# Fitting a helical minibinder to a BLUF domain protein

The starting design is a 75-residue minibinder with three helices, set against a BLUF domain-containing protein from Roseobacteraceae. All the complexes here are computer models, and the binding outcomes are predicted from them rather than measured.

Target sequence: MLFFLVYRSTAVVPQRSAYEALIYLQARDRNAKKEITGYLHRECQFYVQYLEGPENVIKDLMRTIDRDWRHKDVQELFHGHVSARRFPGWDMAFTDAETSSFRARQVVLGSEPDISKASTEKILEFMDETALSEKARLMAYTK

Starting binder sequence: SEQEEKDMKFFQVVMEYGFLSKVLKILIKRDKKFEPFYKRMDKIWKDHEDGKIDNDQALDKFIKLIKDVLEEAKK

Helix 1 of the binder supplies most of the interface. Near its beginning, F10, F11, V14 and M15 cover a target patch formed by W90, K135, L138, M139 and T142. In its middle, E16 forms a salt bridge with target R28, while F19 and V23 lie against the target helix bearing A21, Y24 and L25. Farther along, binder I26, L27 and R30 reach the region around target A18.

Helix 3 meets the same target helix through binder I66 and L70, and helix 2 rests W45 against target T142. Each variant is built from and compared with the template, meaning the best design so far.

## Helix 1 and its helix 3 neighbors

Q12E ranks worse than the starting design, which remains the template. Binder Q12, on helix 1, makes a hydrogen bond to the backbone of G89 in a target loop. Glutamate still touches that glycine but loses the bond. A likely reason is that glutamine's amide can donate a hydrogen bond, whereas a charged carboxylate cannot.

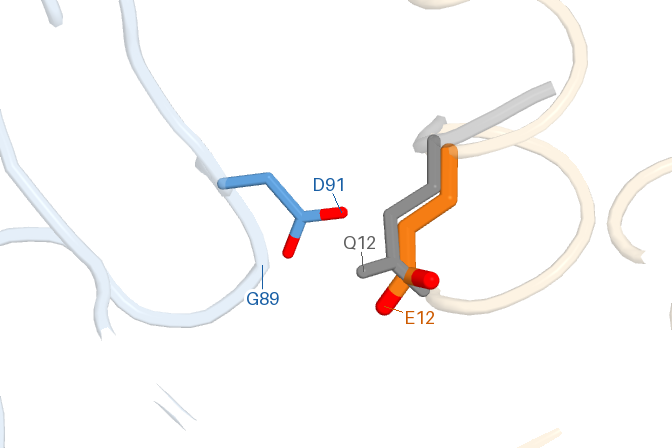
Q12E beside target G89 and D91, with the old side chain in gray, the new one in orange and target residues in blue. Each close-up shows one of several predicted models, with close polar atoms joined by dashes; the text follows the consensus of the predictions, so the two can differ.

L20A scores far below the template and is dropped. The original leucine, midway along helix 1, only grazes target L25, yet with alanine the binder has no reliable modeled placement. So small a contact hardly explains the result. The leucine may instead help support the binder's own helices.

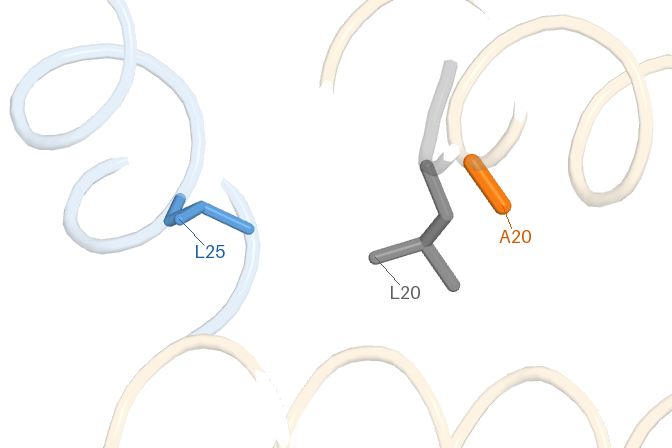
L20A on the binder, next to target L25.

M15Q+L70K is predicted to impair binding severely. In the template, M15 on helix 1 leans against target W90, and L70 on helix 3 lies across target L25, Q26 and D29. The variant cannot be placed with confidence, so its contacts are unknown. Both mutations make a hydrophobic contact residue more polar, and either could be responsible. Neither is kept.

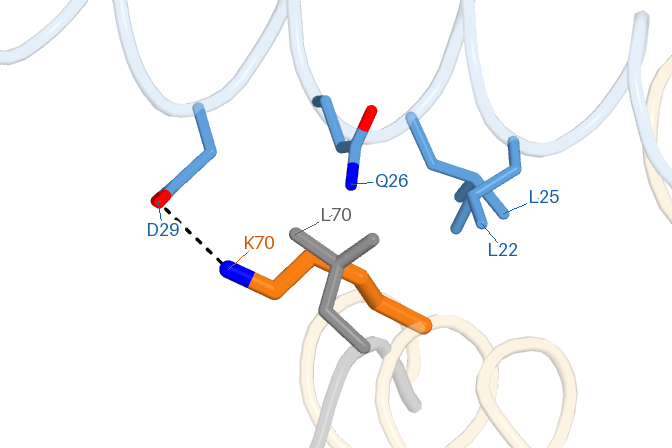
L70K shown with target L22, L25, Q26 and D29.

V14L makes a poorer predicted binder, so valine stays. On helix 1, V14 touches target L138 and T142. Leucine keeps both and also reaches target Y141, but binder F10 loses its contact with target M139. The longer side chain may gain its reach by disturbing a neighbor's fit.

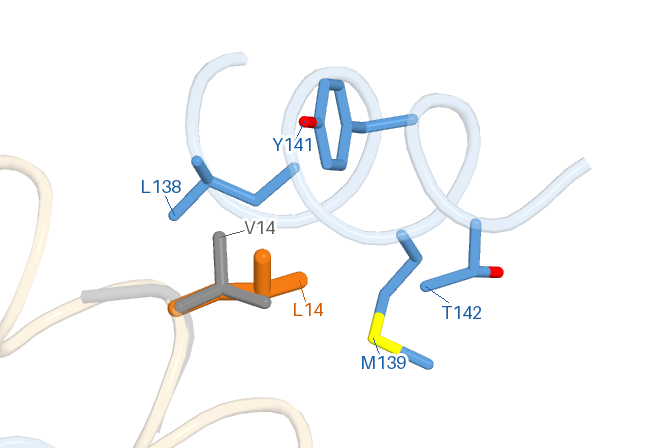
V14L among target L138, M139, Y141 and T142.

L20I ranks far worse than the template and is set aside. Leucine's light touch on target L25 gives way to a complex whose arrangement is uncertain. Isoleucine is the same size and similarly hydrophobic, but it branches closer to the backbone. Together with the alanine result, this suggests that shape matters at binder position 20.

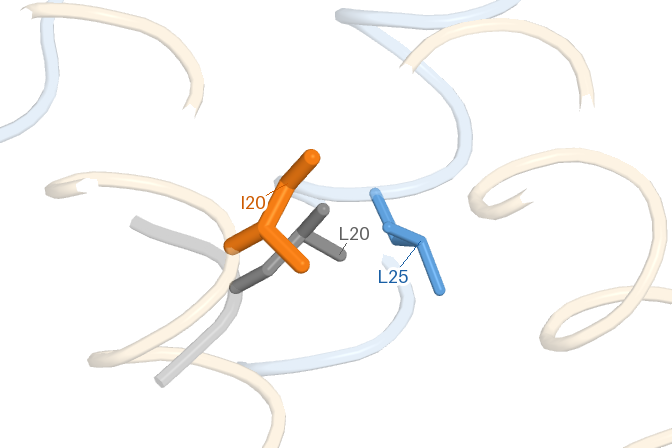
L20I with target L25 alongside.

## The rim of the interface

K22Y+H48F scores about level with the template, which is retained. Binder K22, on helix 1, only brushes target D96 and T99. Tyrosine lies against target R16 and Y24 and hydrogen bonds to the arginine, while binder R30 loses contact with target A18. Position 48, on helix 2, has no lasting target contact as either residue. Gains and losses may cancel here: a new hydrogen bond does not guarantee a better design.

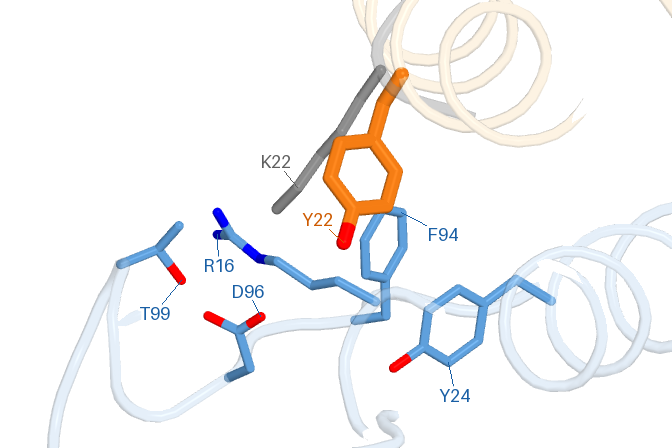
K22Y with target R16, Y24, F94, D96 and T99.

## The target helix and the W90 patch

I63T+L70F is expected to hurt binding badly and is not carried forward. Both sites are on binder helix 3, where I63 makes no consistent target contact and L70 meets target L25, Q26 and D29. The variant yields no trustworthy pose. A rigid ring may fit poorly in leucine's place, or threonine may unsettle the helix, but the pair cannot separate these ideas.

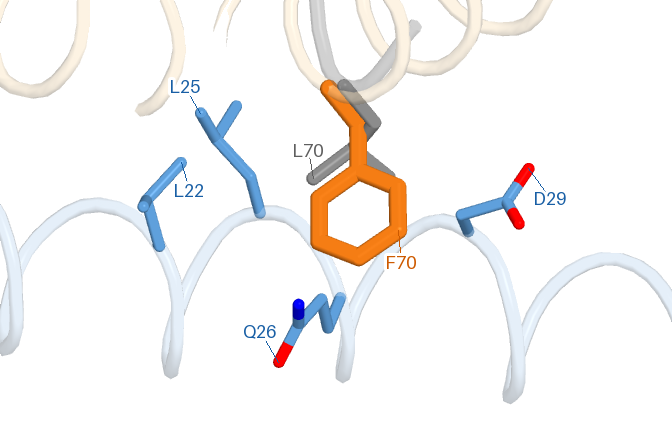
L70F near target L22, L25, Q26 and D29, with the variant laid onto the template's pose.

With E16K, the design scores far below the template, and the mutation is discarded. Binder E16 pairs with the positive R28 of the target, although it also lies near the negative D91. Lysine reverses the charge and leaves the binder's position unresolved. Repulsion from target R28 plausibly outweighs any attraction to D91.

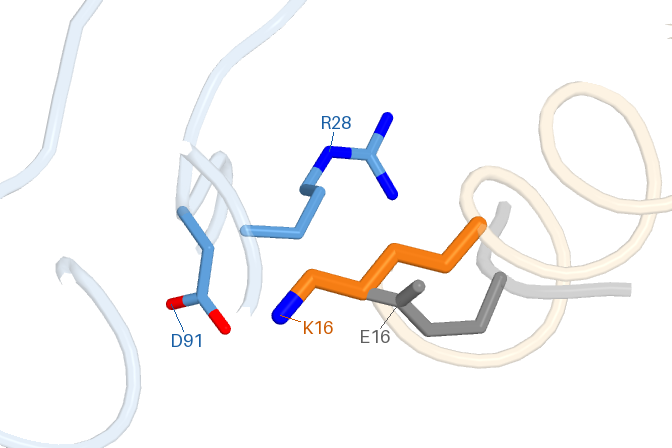
E16K beside target R28 and D91, with the variant superimposed on the template's pose.

F11M+R30L is a much poorer predicted binder, so the template stands. The mutations lie at opposite ends of helix 1's binding face: F11 nestles against target W90, K135 and M139, and R30 touches target A18. No dependable complex emerges for the variant. Losing a broad aromatic surface beside the tryptophan is a reasonable explanation, though the effect of R30L is not separated from it.

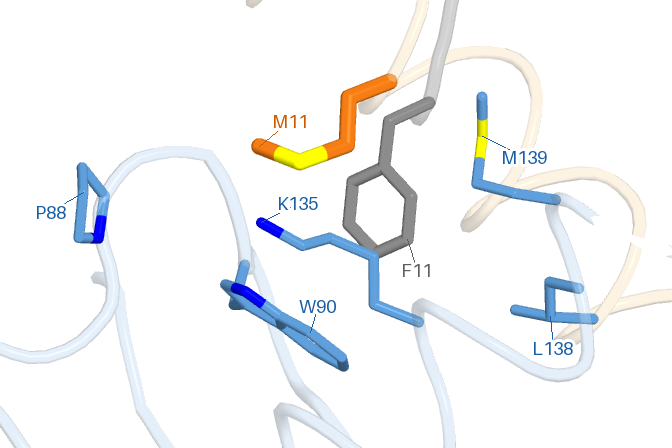
F11M amid target P88, W90, K135, L138 and M139.

L20F ranks far worse and is also left behind. Where leucine skims target L25, phenylalanine gives no settled pose to inspect. A smaller residue, a differently branched one and a larger one have now each fared badly. This points to a closely fitted space around binder L20, perhaps largely within the binder itself.

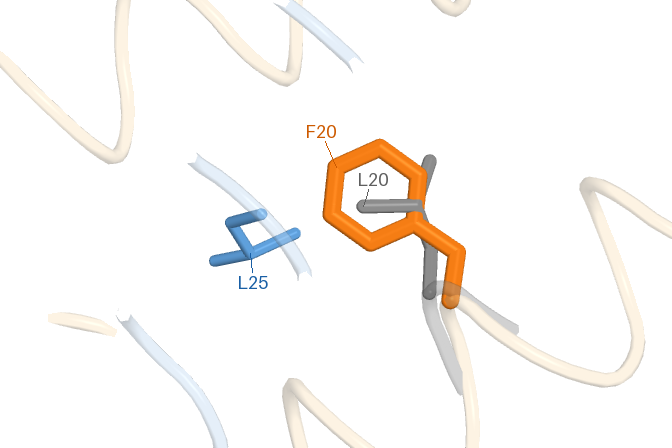
L20F and the nearby target residue L25.

F19P+L20V is predicted to impair binding greatly, and neither mutation is kept. Binder F19 spans target Y24, L25 and R28, with L20 at the fringe of L25. How the variant would sit is unclear. Proline removes the aromatic ring and tends to disrupt a helix, but valine alters an already sensitive position, so proline cannot take all the blame.

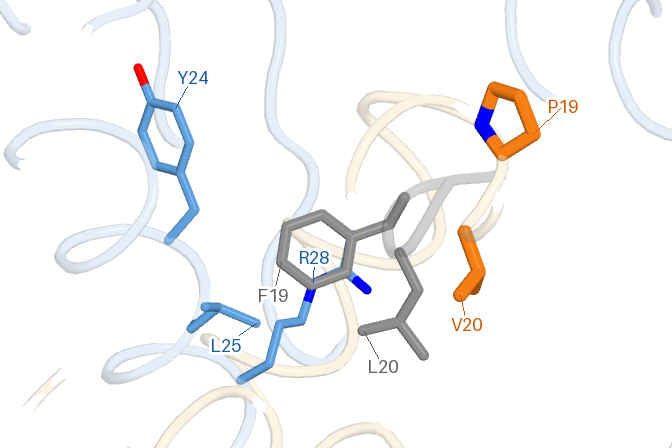
F19P+L20V facing target Y24, L25 and R28, with the variant laid onto the template's pose.

L20Y+I66L scores far below the template, which again stays. Binder L20 and I66 approach target L25 from helices 1 and 3, with I66 making the fuller contact. The mutated binder finds no convincing placement. Tyrosine's bulk fits the pattern at position 20, while the effect of I66L alone remains unknown.

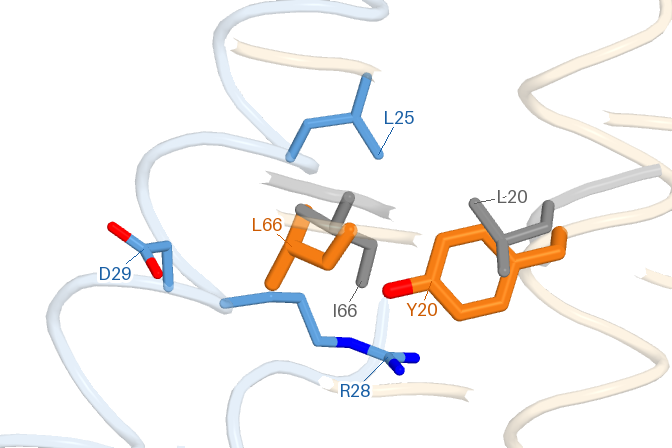
L20Y+I66L with target L25, R28 and D29.

V23A ranks better and becomes the new template. Valine, on helix 1, contacts target A21 and L25, whereas alanine contacts Y24 and L25. The smaller side chain may let the binder and target helices settle together more comfortably. Alanine also favors a helical backbone more than valine does, which could contribute.

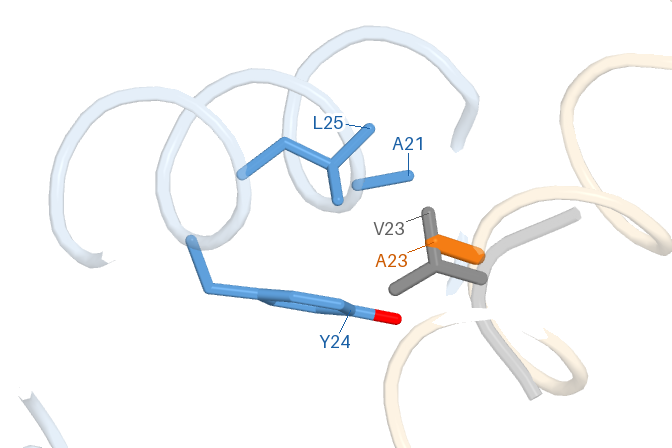
V23A opposite target A21, Y24 and L25.

M15E+R30E is predicted to improve binding greatly over the V23A template, and both mutations are carried forward. Like the methionine it replaces, binder E15 lies against target W90, but it also reaches L138 and forms a salt bridge with R28. Glutamate seems suited to this spot because its carbon stem can meet nonpolar surface while its tip pairs with arginine.

At the other end of helix 1, R30 makes only a glancing contact with target A18 in the V23A template. E30 sits against that residue and hydrogen bonds to its backbone. Target A18 lies at the start of a helix, where exposed backbone NH groups often welcome a carboxylate. Elsewhere, binder M8 and Q12 lose their packing against target P88 and G89, respectively, and binder E16 is no longer close to the like charge of target D91. The gain belongs to the pair, since neither mutation is tested alone.

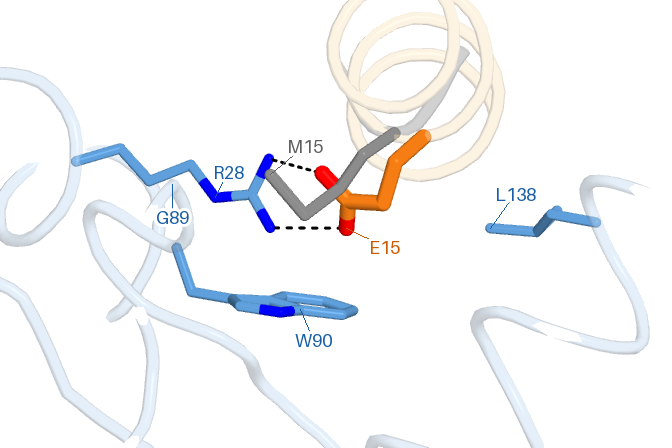
M15E surrounded by target R28, G89, W90 and L138.

## Around target R28

E16S scores far below the new template and is not adopted. The salt bridge from binder E16 to target R28 becomes a hydrogen bond from serine, and the binder takes a different pose. Binder E15 is still available as a negative partner, but in this variant it apparently does not suffice to hold the earlier arrangement.

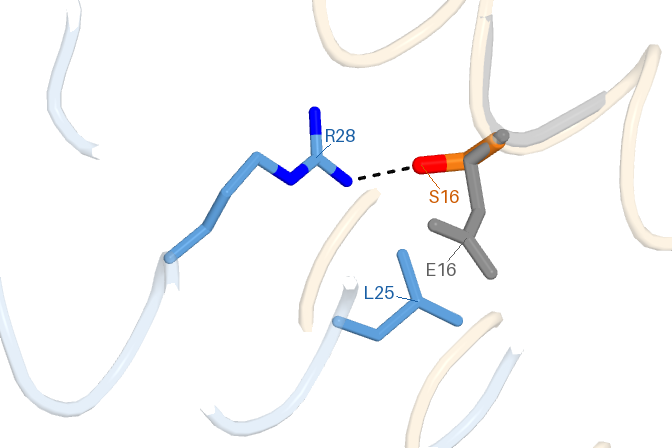
E16S near target L25 and R28, with the old binder laid onto the new pose.

E16S+I63A ranks better than that same template and replaces it. Here S16 makes only faint contact with target R28 in place of the salt bridge, and position 63 on helix 3 has no persistent target contact before or after. The new contacts appear elsewhere: binder K22 forms a salt bridge with target D96, and binder I66 now rests against target R28.

This variant differs from the previous one only by I63A, so that mutation accounts for the reversal when serine is present. Trimming the side chain may let the binder's helices adjust, although the contacts do not reveal how. Whether I63A would help alone is unknown.

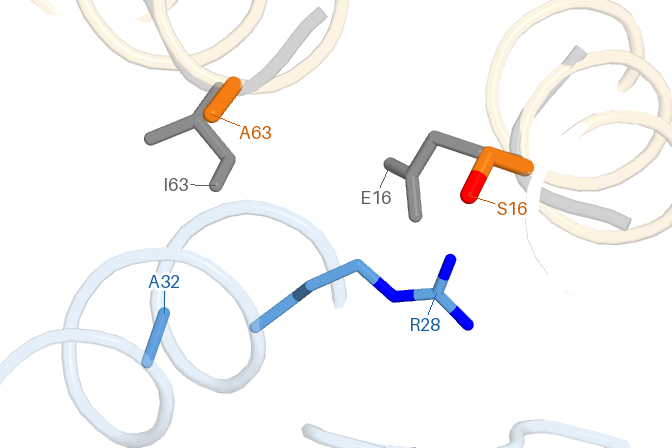
E16S+I63A with target R28 and A32.

## The whole interface

The best design of the series is M15E+E16S+V23A+R30E+I63A. It ranks far better than the start, and its interface is modeled with confidence.

Final binder sequence: SEQEEKDMKFFQVVESYGFLSKALKILIKEDKKFEPFYKRMDKIWKDHEDGKIDNDQALDKFAKLIKDVLEEAKK

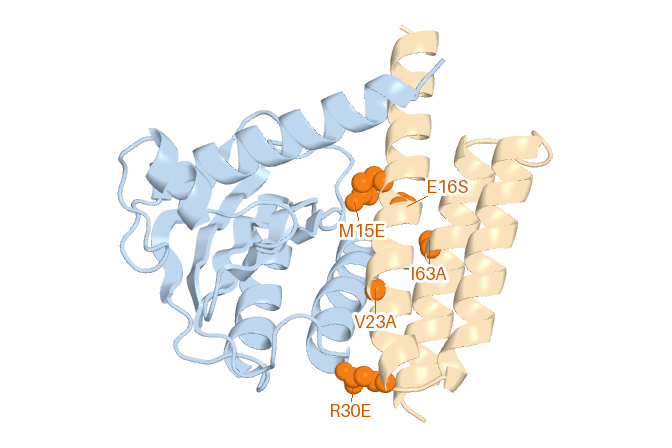
The final complex, with the target in pale blue, the binder in pale orange and side chains that differ from the start as orange spheres.

The predictions favor a closely fitted hydrophobic face against the target helix around Y24 and L25. Binder F19, I26 and L27 supply it from helix 1, joined by I66, L70 and A73 from helix 3, and a small alanine is preferred to valine at position 23. At the target patch around W90 and L138, the best design keeps aromatic F10 and F11, with valine favored over leucine at 14. Glutamine is preferred to glutamate at 12, where it bonds to the backbone of target G89.

Around these nonpolar contacts, the models favor glutamates at binder positions 15 and 30, taken together, facing target R28 and the backbone of A18. Binder K22 pairs with target D96. Serine at binder position 16 is favored only alongside alanine at 63.

The predictions argue against lysine at 16, next to target R28, and against replacing binder L20, where every substitute tried comes with a large drop despite leucine's slight target contact. Proline at binder position 19, methionine at 11, and lysine or phenylalanine at 70 also look best avoided, though that evidence comes only from paired mutations.